The target was a PPOX class F420-dependent enzyme from Actinomycetes.

Target sequence: MPTPPLPPDAVELLRRPNPAVMATLRADGAPASAATWYLWQDDGRVLLNLDATRVRLGHLRRDPRVSLTVLDAESWYTHLTLVGRVVELREDHGLADIDRLSRHYGGQPYADRTSPRWSAVVEVERWHGWGEQRA

Starting nanobody sequence, numbered sequentially like the target: DVQLVESGGGLVQAGGSLRLSCAASGFTFSEHNMYWGRQAPGKGREWVSFIRADGSRIAYASSVKGRFTISRDNAKNTLYLQMNNLKPEDTALYYCAKRKKNSWSIENHSWGQGTQVTVSS

Predicted structure:
């Protein structure tokens, strides 16, 4: 798998509000995955945001390794995998981070104003893109 | 056979402009995303820009954004790179490319022979 920096077509895909799946590691080393929003940031890191009650947050507190598969919403046969690690876990005070994600995906601030949320900042270590160009 | 032939390189003073062209044959140009890459002396090849087959999506490496403009003319099977405000660090062999395999690694692309751009101070 290549290392950063990512090529322009990968960055263009990541900047759109595409569906994505994150993978984390359970305490026994077994994989766990779930659909998620993500936000590609200008510094080449990825912002994730999770409800404080999510099992995946516990996984990341113990083991920062994460992968993210981003599927092009126009055609899921085009997709990009990011492999990396969480370099920052922080409480999302004031819900500022989830609001950035919610506006990006849906155009509105996040509706639930009371549930605590946490942000995870991912540093990308490896990437792999896949997608048939139109023949 | 896929053929990609770059032209328009040359020697230019810093702050100057060049327009590169890439003539494509051996495939249905209008159905393929196209790329510009470059290789500076003693360095690995790096991506410069991307344009979707229909022109609907465009992206640039951060080092050239705002200075370079990619475009395509599908009727002429030609890819272009307008390079403005050139800097000495833009000195490189410039290649156009198309992906030949589903994996996006740089080795999975068909490349032209390249056209040399040299920017003097």
């Amino acid at each position: 798998m290549p290392t950063p920096p990512l090529p322009p077509d990968a960055v263009e895909l990541l900047r759109r509000p595409n569906p994505a799946v994150m993978a984390t590691l359970r305490a026994d080393g077994a994989p766990a995955s779930a659909a998620t929003w993500y936000l590609w940031q200008d510094d080449g890191r990825v912002l994730l945001n999770l409800d404080a009650t999510r099992v995946r947050l516990g996984h990341l507190r113990r083991d920062p390794r994460v992968s993210l598969t981003v599927l092009d919403a126009e055609s899921w046969y085009t997709h990009l995998t990011l492999v990396g690690r969480v370099v920052e876990l922080r409480e999302d005070h004031g819900l500022a981070d989830i609001d950035r994600l919610s506006r990006h995906y849906g155009g509105q601030p996040y509706a639930d104003r009371t549930s605590p949320r946490w942000s995870a900042v991912v540093e990308v270590e490896r990437w792999h893109g896949w997608g048939e160009q139109r023949a | 056979d896929v053929q990609l032939v770059e032209s328009g390189g040359g020697l230019v003073q810093a702050g100057g402009s060049l327009r590169l062209s890439c003539a494509a044959s051996g495939f249905t140009f209008s159905e393929h995303n196209m790329y510009w890459g470059r290789q500076a002396p003693g360095k690995g090849r790096e991506w410069v820009s991307f344009i979707r087959a229909d022109g609907s999506r465009i992206a640039y490496a951060s080092s050239v954004k705002g200075r370079f403009t990619i475009s395509r003319d599908n009727a002429k099977n030609t890819l272009y790179l307008q390079m403005n405000n050139l800097k000495p660090e833009d000195t490189a062999l410039y290649y156009c490319a198309k992906r030949k395999k589903n994996s996006w690694s740089i080795e999975n692309h068909s490349w032209g022979q390249g056209t040399q751009v040299t920017v003097s101070s």

Every structure and binding outcome described here was predicted by computation rather than measured.

The binder substitution p.Ala59Val had a strongly favorable predicted effect on binding. In CDR2, Ala59 had rested against Pro8 and Glu12 of a target helix. Valine kept both contacts and reached target Val11, while binder Tyr35 and Phe50 gained packing against the same helix. The small branched side chain probably filled space that alanine left empty. It was carried forward.

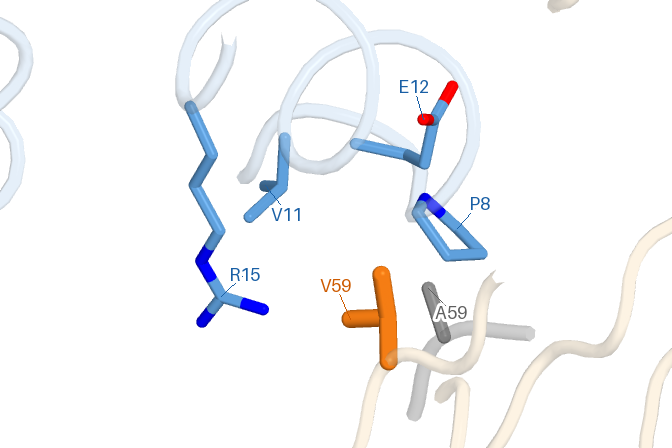
The p.Ala59Val substitution, with the old side chain in gray, the new one in orange, and target Pro8, Val11, Glu12 and Arg15 in blue. Each close-up shows one of several predicted models, with close polar atoms joined by dashes; some don't hold up in repeat predictions, and the text doesn't count them.

The CDR2 variant p.Arg52Lys was predicted to be a better binder than the best design so far. Arg52 had formed a salt bridge with target Glu74 while lying near the like-charged target Arg16. Lysine lost the bridge and remained near Arg16, so the contacts did not explain the gain. Lys52 was retained.

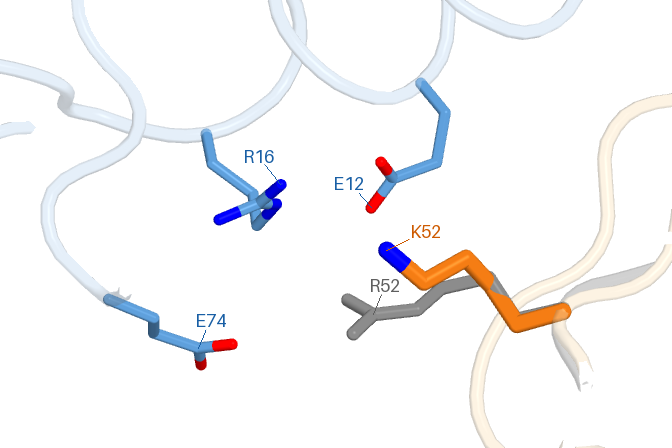
The p.Arg52Lys substitution with target Glu12, Arg16 and Glu74.

The p.Asn33Phe variant was modelled to bind less tightly than the best design so far. In CDR1, Asn33 had only grazed target Asp9, and phenylalanine only grazed target Gln133. The binder shifted, gaining contacts with target Pro5 and Pro7 but losing its His32 hydrogen bond to the target Arg134 backbone and its Phe50 packing against target Glu12. The ring may have been too bulky for the earlier arrangement. Asn33 stayed.

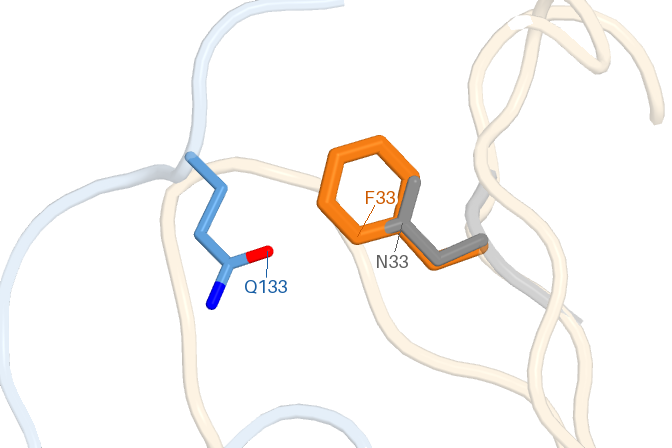
The p.Asn33Phe substitution with target Gln133, the old binder overlaid on the new pose.

In predicted binding, the p.Val59Trp variant was severely impaired. Tryptophan still met target Pro8 and Val11 but lost valine's contact with Glu12. Since valine outperformed both alanine and tryptophan, this helix surface appeared to suit a side chain of intermediate size. Val59 was kept.

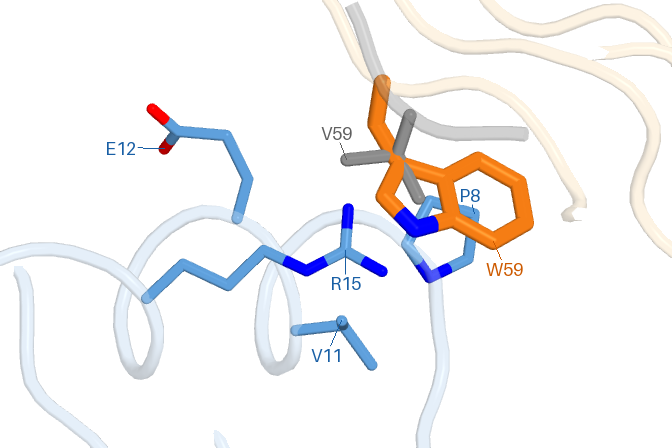
The p.Val59Trp substitution with target Pro8, Val11, Glu12 and Arg15.

The computed effect of p.Trp104Tyr, in CDR3, was highly unfavorable for binding. Trp104 had contacted target Pro7, Asp9, Ala10, Thr78, Leu80, Trp127, Gly129 and Trp130, and shared a backbone hydrogen bond with Gly129. The tyrosine variant could not be placed reliably on the target. Its smaller, more polar ring presumably could not span this largely nonpolar site between helix and strands, and it was dropped.

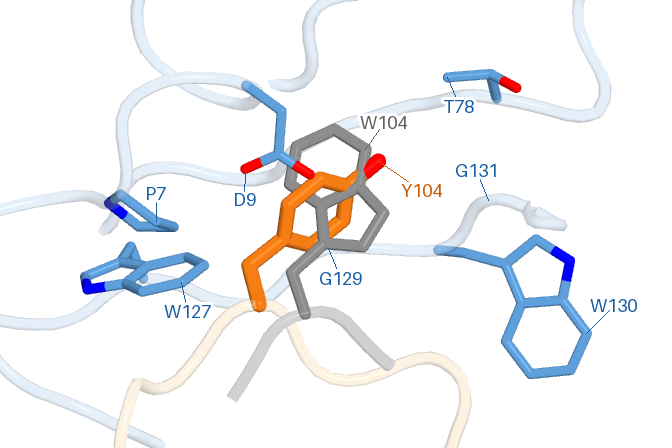
The p.Trp104Tyr substitution with target Pro7, Asp9, Thr78, Trp127, Gly129, Trp130 and Gly131.

Together, p.Ile58His and p.Ser105Glu gave a better predicted binder. In CDR2, Ile58 had made no consistent target contact, whereas histidine brushed target Arg15. In CDR3, Ser105 had lightly touched target Pro2 and Trp127, whereas the longer glutamate packed against Pro2. Either substitution could have supplied the gain, and both entered the best design so far.

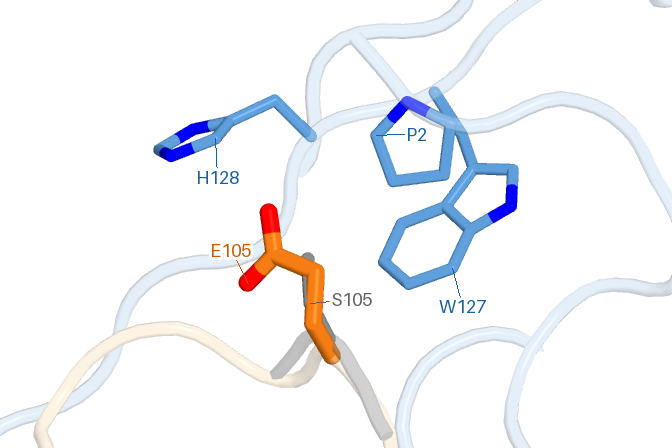
The p.Ser105Glu substitution with target Pro2, Trp127 and His128.

The variant combining p.Tyr35Lys and p.Asn102His was expected to bind far less tightly than the best design so far. In CDR1, Tyr35 had packed against target Pro8 and Asp9 and hydrogen-bonded to Asp9. In CDR3, Asn102 had lain along target Trp130, Gly131 and Glu132, with hydrogen bonds to the backbone of Gly131 and Gln133. No dependable binding arrangement emerged for the variant. Losing the aromatic ring, the compact amide or both could have been responsible, and neither substitution was kept.

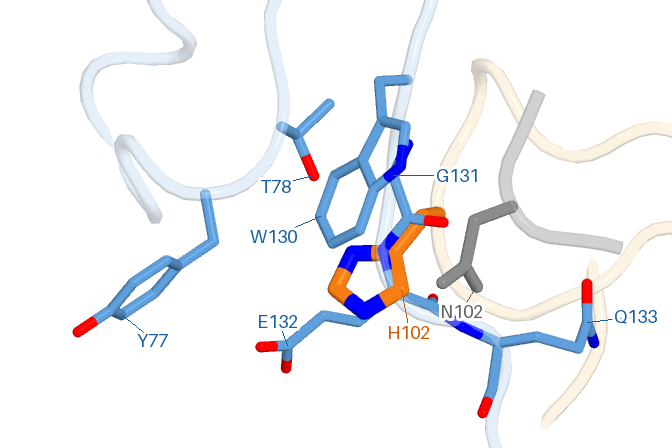
The p.Asn102His substitution with target Tyr77, Thr78 and Trp130 to Gln133, the variant overlaid on the earlier design's pose.

In modelled binding, the p.Trp104Ile variant was greatly impaired. Tryptophan's broad contact with the target helix and strands again gave way to an uncertain placement of the binder. With both isoleucine and tyrosine faring poorly, neither hydrophobicity nor an aromatic ring alone seemed sufficient, and the large, flat indole probably mattered. Trp104 remained.

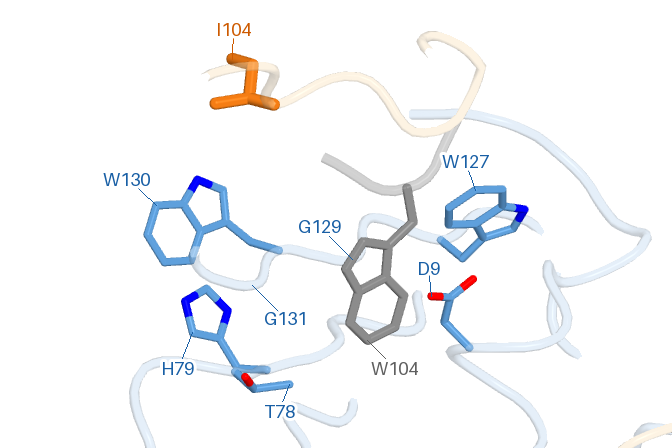
The p.Trp104Ile substitution with target Asp9, Thr78, His79, Trp127 and Gly129 to Gly131, the variant overlaid on the earlier design's pose.

The joint effect of p.Glu31Met and p.His32Asn, in CDR1, was predicted to be favorable for binding. Glu31 had skimmed target Arg134 and Ala135, whereas methionine packed against Arg134. Asn32 lost histidine's hydrogen bond to target Gln133, kept the one to the Arg134 backbone and added packing there. Binder Thr28 and Lys98 gained hydrogen bonds to the backbone of target Ala135 and Arg134, respectively, while binder Arg99 lost a hydrogen bond to target Gln133 and binder Asn102 lost contact with target Glu132. A closer fit around the end of the target chain plausibly explained the gain, though neither substitution could be credited alone. Both were carried forward.

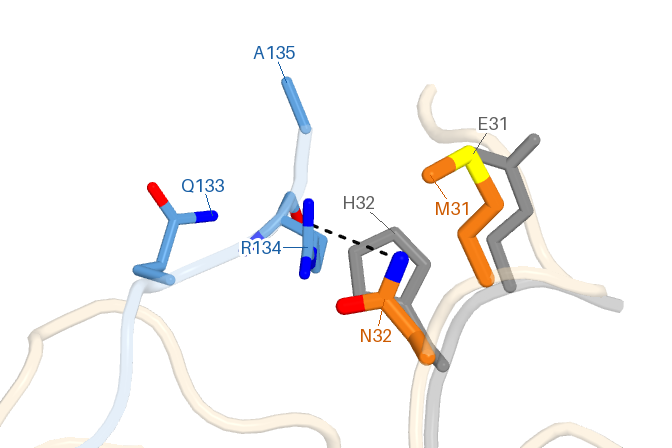
The p.Glu31Met and p.His32Asn substitutions with target Gln133, Arg134 and Ala135.

By prediction, p.Phe27Tyr was probably a neutral change. Both rings at this CDR1 position made only glancing contact with target Ala135, and the added hydroxyl apparently found no useful partner. The best design so far kept Phe27.

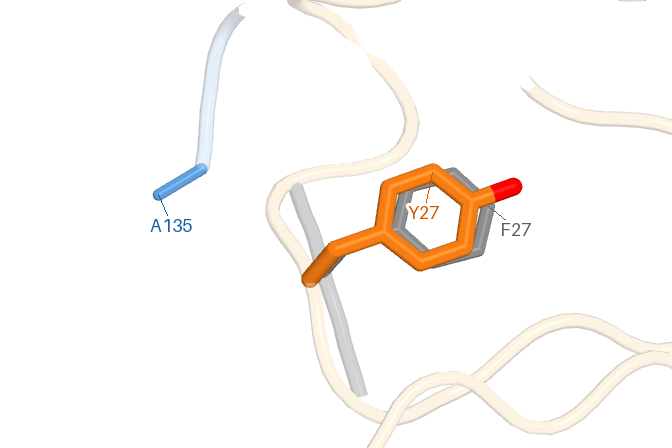
The p.Phe27Tyr substitution with target Ala135.

The complex with the p.Phe50Val variant was computed to be less tight than that with the best design so far. In CDR2, Phe50 had covered target Pro8, Asp9 and Glu12, but valine reached only Pro8. The shorter side chain probably left too much of the helix face uncovered, and it was not adopted.

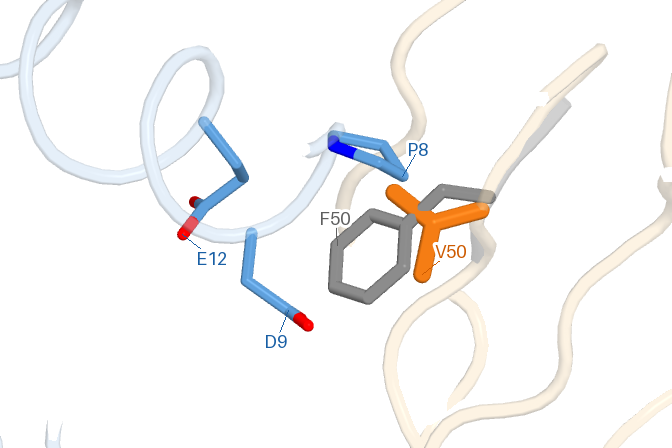
The p.Phe50Val substitution with target Pro8, Asp9 and Glu12.

Predicted binding was impaired in the p.Asn102Gly variant. Glycine preserved the backbone pairing with target Gly131 but lost the packing against Trp130 and Gly131 and the hydrogen bond to the Gln133 backbone. Binder Lys98 also lost its bond to target Arg134, although binder Trp47 gained contact with target Pro7. The asparagine side chain thus seemed to add something beyond backbone pairing, and it was retained.

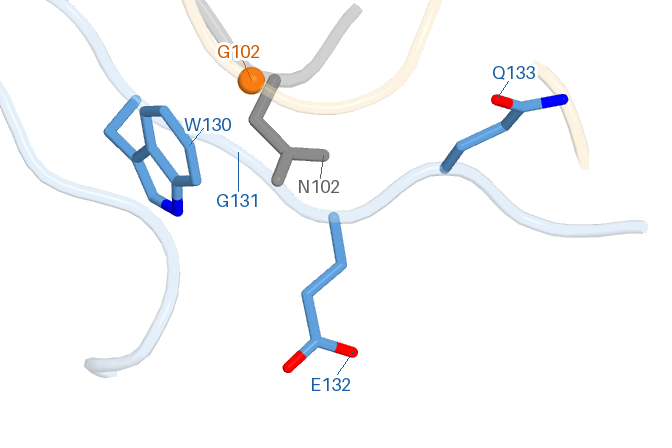
The p.Asn102Gly substitution with target Trp130, Gly131, Glu132 and Gln133.

The combined effect of p.Phe27Val and p.Lys101Arg was modelled as about neutral for binding. Before and after, binder position 27 scarcely met target Ala135, and position 101 in CDR3 scarcely met target Gln133. Binder Asn32 gained a hydrogen bond to the target Ala135 backbone without evident benefit. Both substituted positions appeared peripheral, and the best design so far was unchanged.

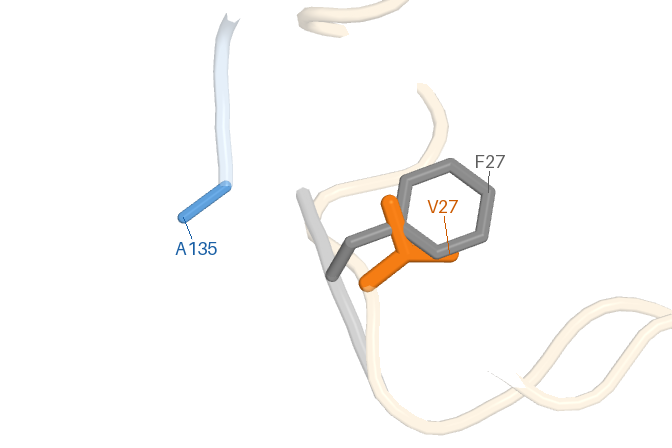
The p.Phe27Val substitution with target Ala135.

The p.Glu105Ile variant was predicted to be a much worse binder. Glu105 had packed against target Pro2, but with isoleucine the binder had no trustworthy placement. Serine and glutamate had both supported a complex, suggesting that this position tolerated polar residues better than a branched hydrophobic one. The Pro2 contact alone did not explain so large a loss. Glu105 stayed.

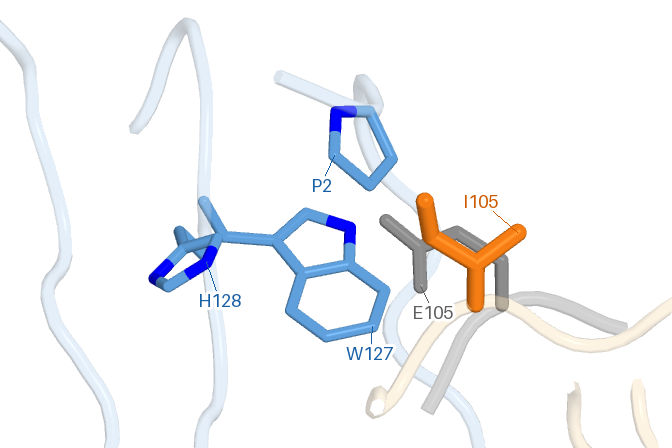
The p.Glu105Ile substitution with target Pro2, Trp127 and His128.

The variant carrying p.Val59Ala and p.Asn102Lys was expected to bind much less tightly than the best design so far. Alanine gave up the contact with target Val11. Lysine kept the packing against target Trp130 and the backbone pairing with Gly131, but lost the Gly131 packing and the Gln133 hydrogen bond. Binder Trp47, Ser103 and Trp104 gained contacts, whereas binder Thr28 and Asn32 lost hydrogen bonds to the target's tail and binder Tyr35 lost contact with target Pro8. The earlier comparison of alanine with valine suggested that position 59 contributed, but the effect of Lys102 was not isolated. Neither substitution was kept.

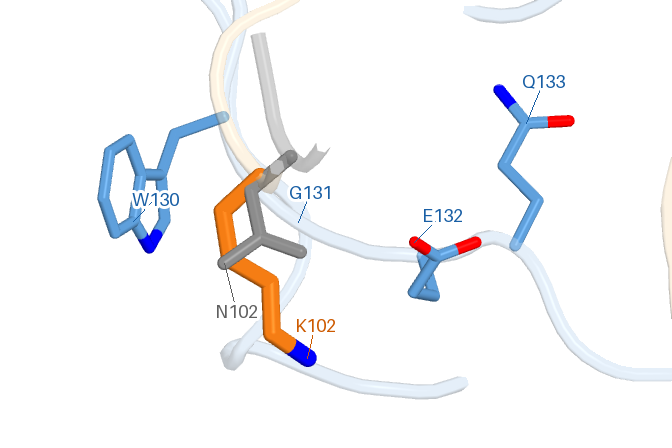
The p.Asn102Lys substitution with target Trp130, Gly131, Glu132 and Gln133.

The best design overall carried p.Glu31Met, p.His32Asn, p.Arg52Lys, p.Ile58His, p.Ala59Val and p.Ser105Glu. It was predicted to bind far better than the starting nanobody, with a confidently modelled interface.

Final sequence: DVQLVESGGGLVQAGGSLRLSCAASGFTFSMNNMYWGRQAPGKGREWVSFIKADGSRHVYASSVKGRFTISRDNAKNTLYLQMNNLKPEDTALYYCAKRKKNSWEIENHSWGQGTQVTVSS

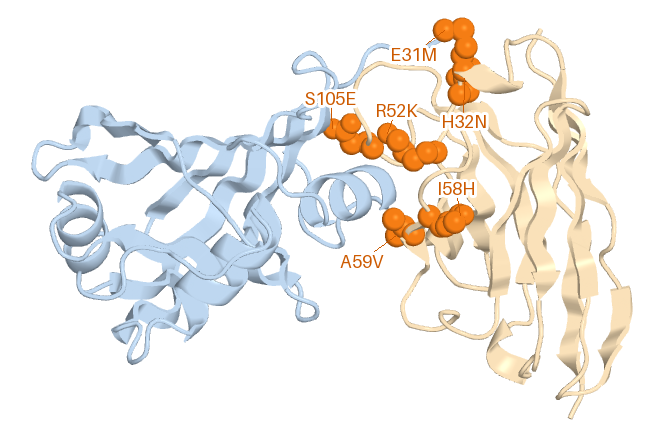
The whole final complex, with the target in pale blue, the binder in pale orange and the side chains that differ from the start as orange spheres.

The predictions favored a binder that engaged the target's helix, neighboring strands and tail together. Between helix and strands, they called for tryptophan at binder position 104. Along the helix, they favored a medium-sized valine at binder position 59 and a broad phenylalanine at 50, accompanied by Tyr35. Binder Lys52 and Arg57 formed salt bridges with target Glu12 in the final model, as did binder Arg57 with target Glu74 and binder Arg99 with target Asp9, although positions 57 and 99 were never varied. Along the target's tail, the predictions favored asparagine at binder position 102 and the Met31 and Asn32 pair, which combined packing with hydrogen bonds to the target backbone. Binder His58 and Glu105 were likewise favored as a pair, while the substitutions at 27 and 101 made little difference. The predictions argued against smaller side chains at binder positions 50 and 104, alanine or tryptophan at 59, phenylalanine at 33, glycine at 102, isoleucine at 105, and Lys35 combined with His102.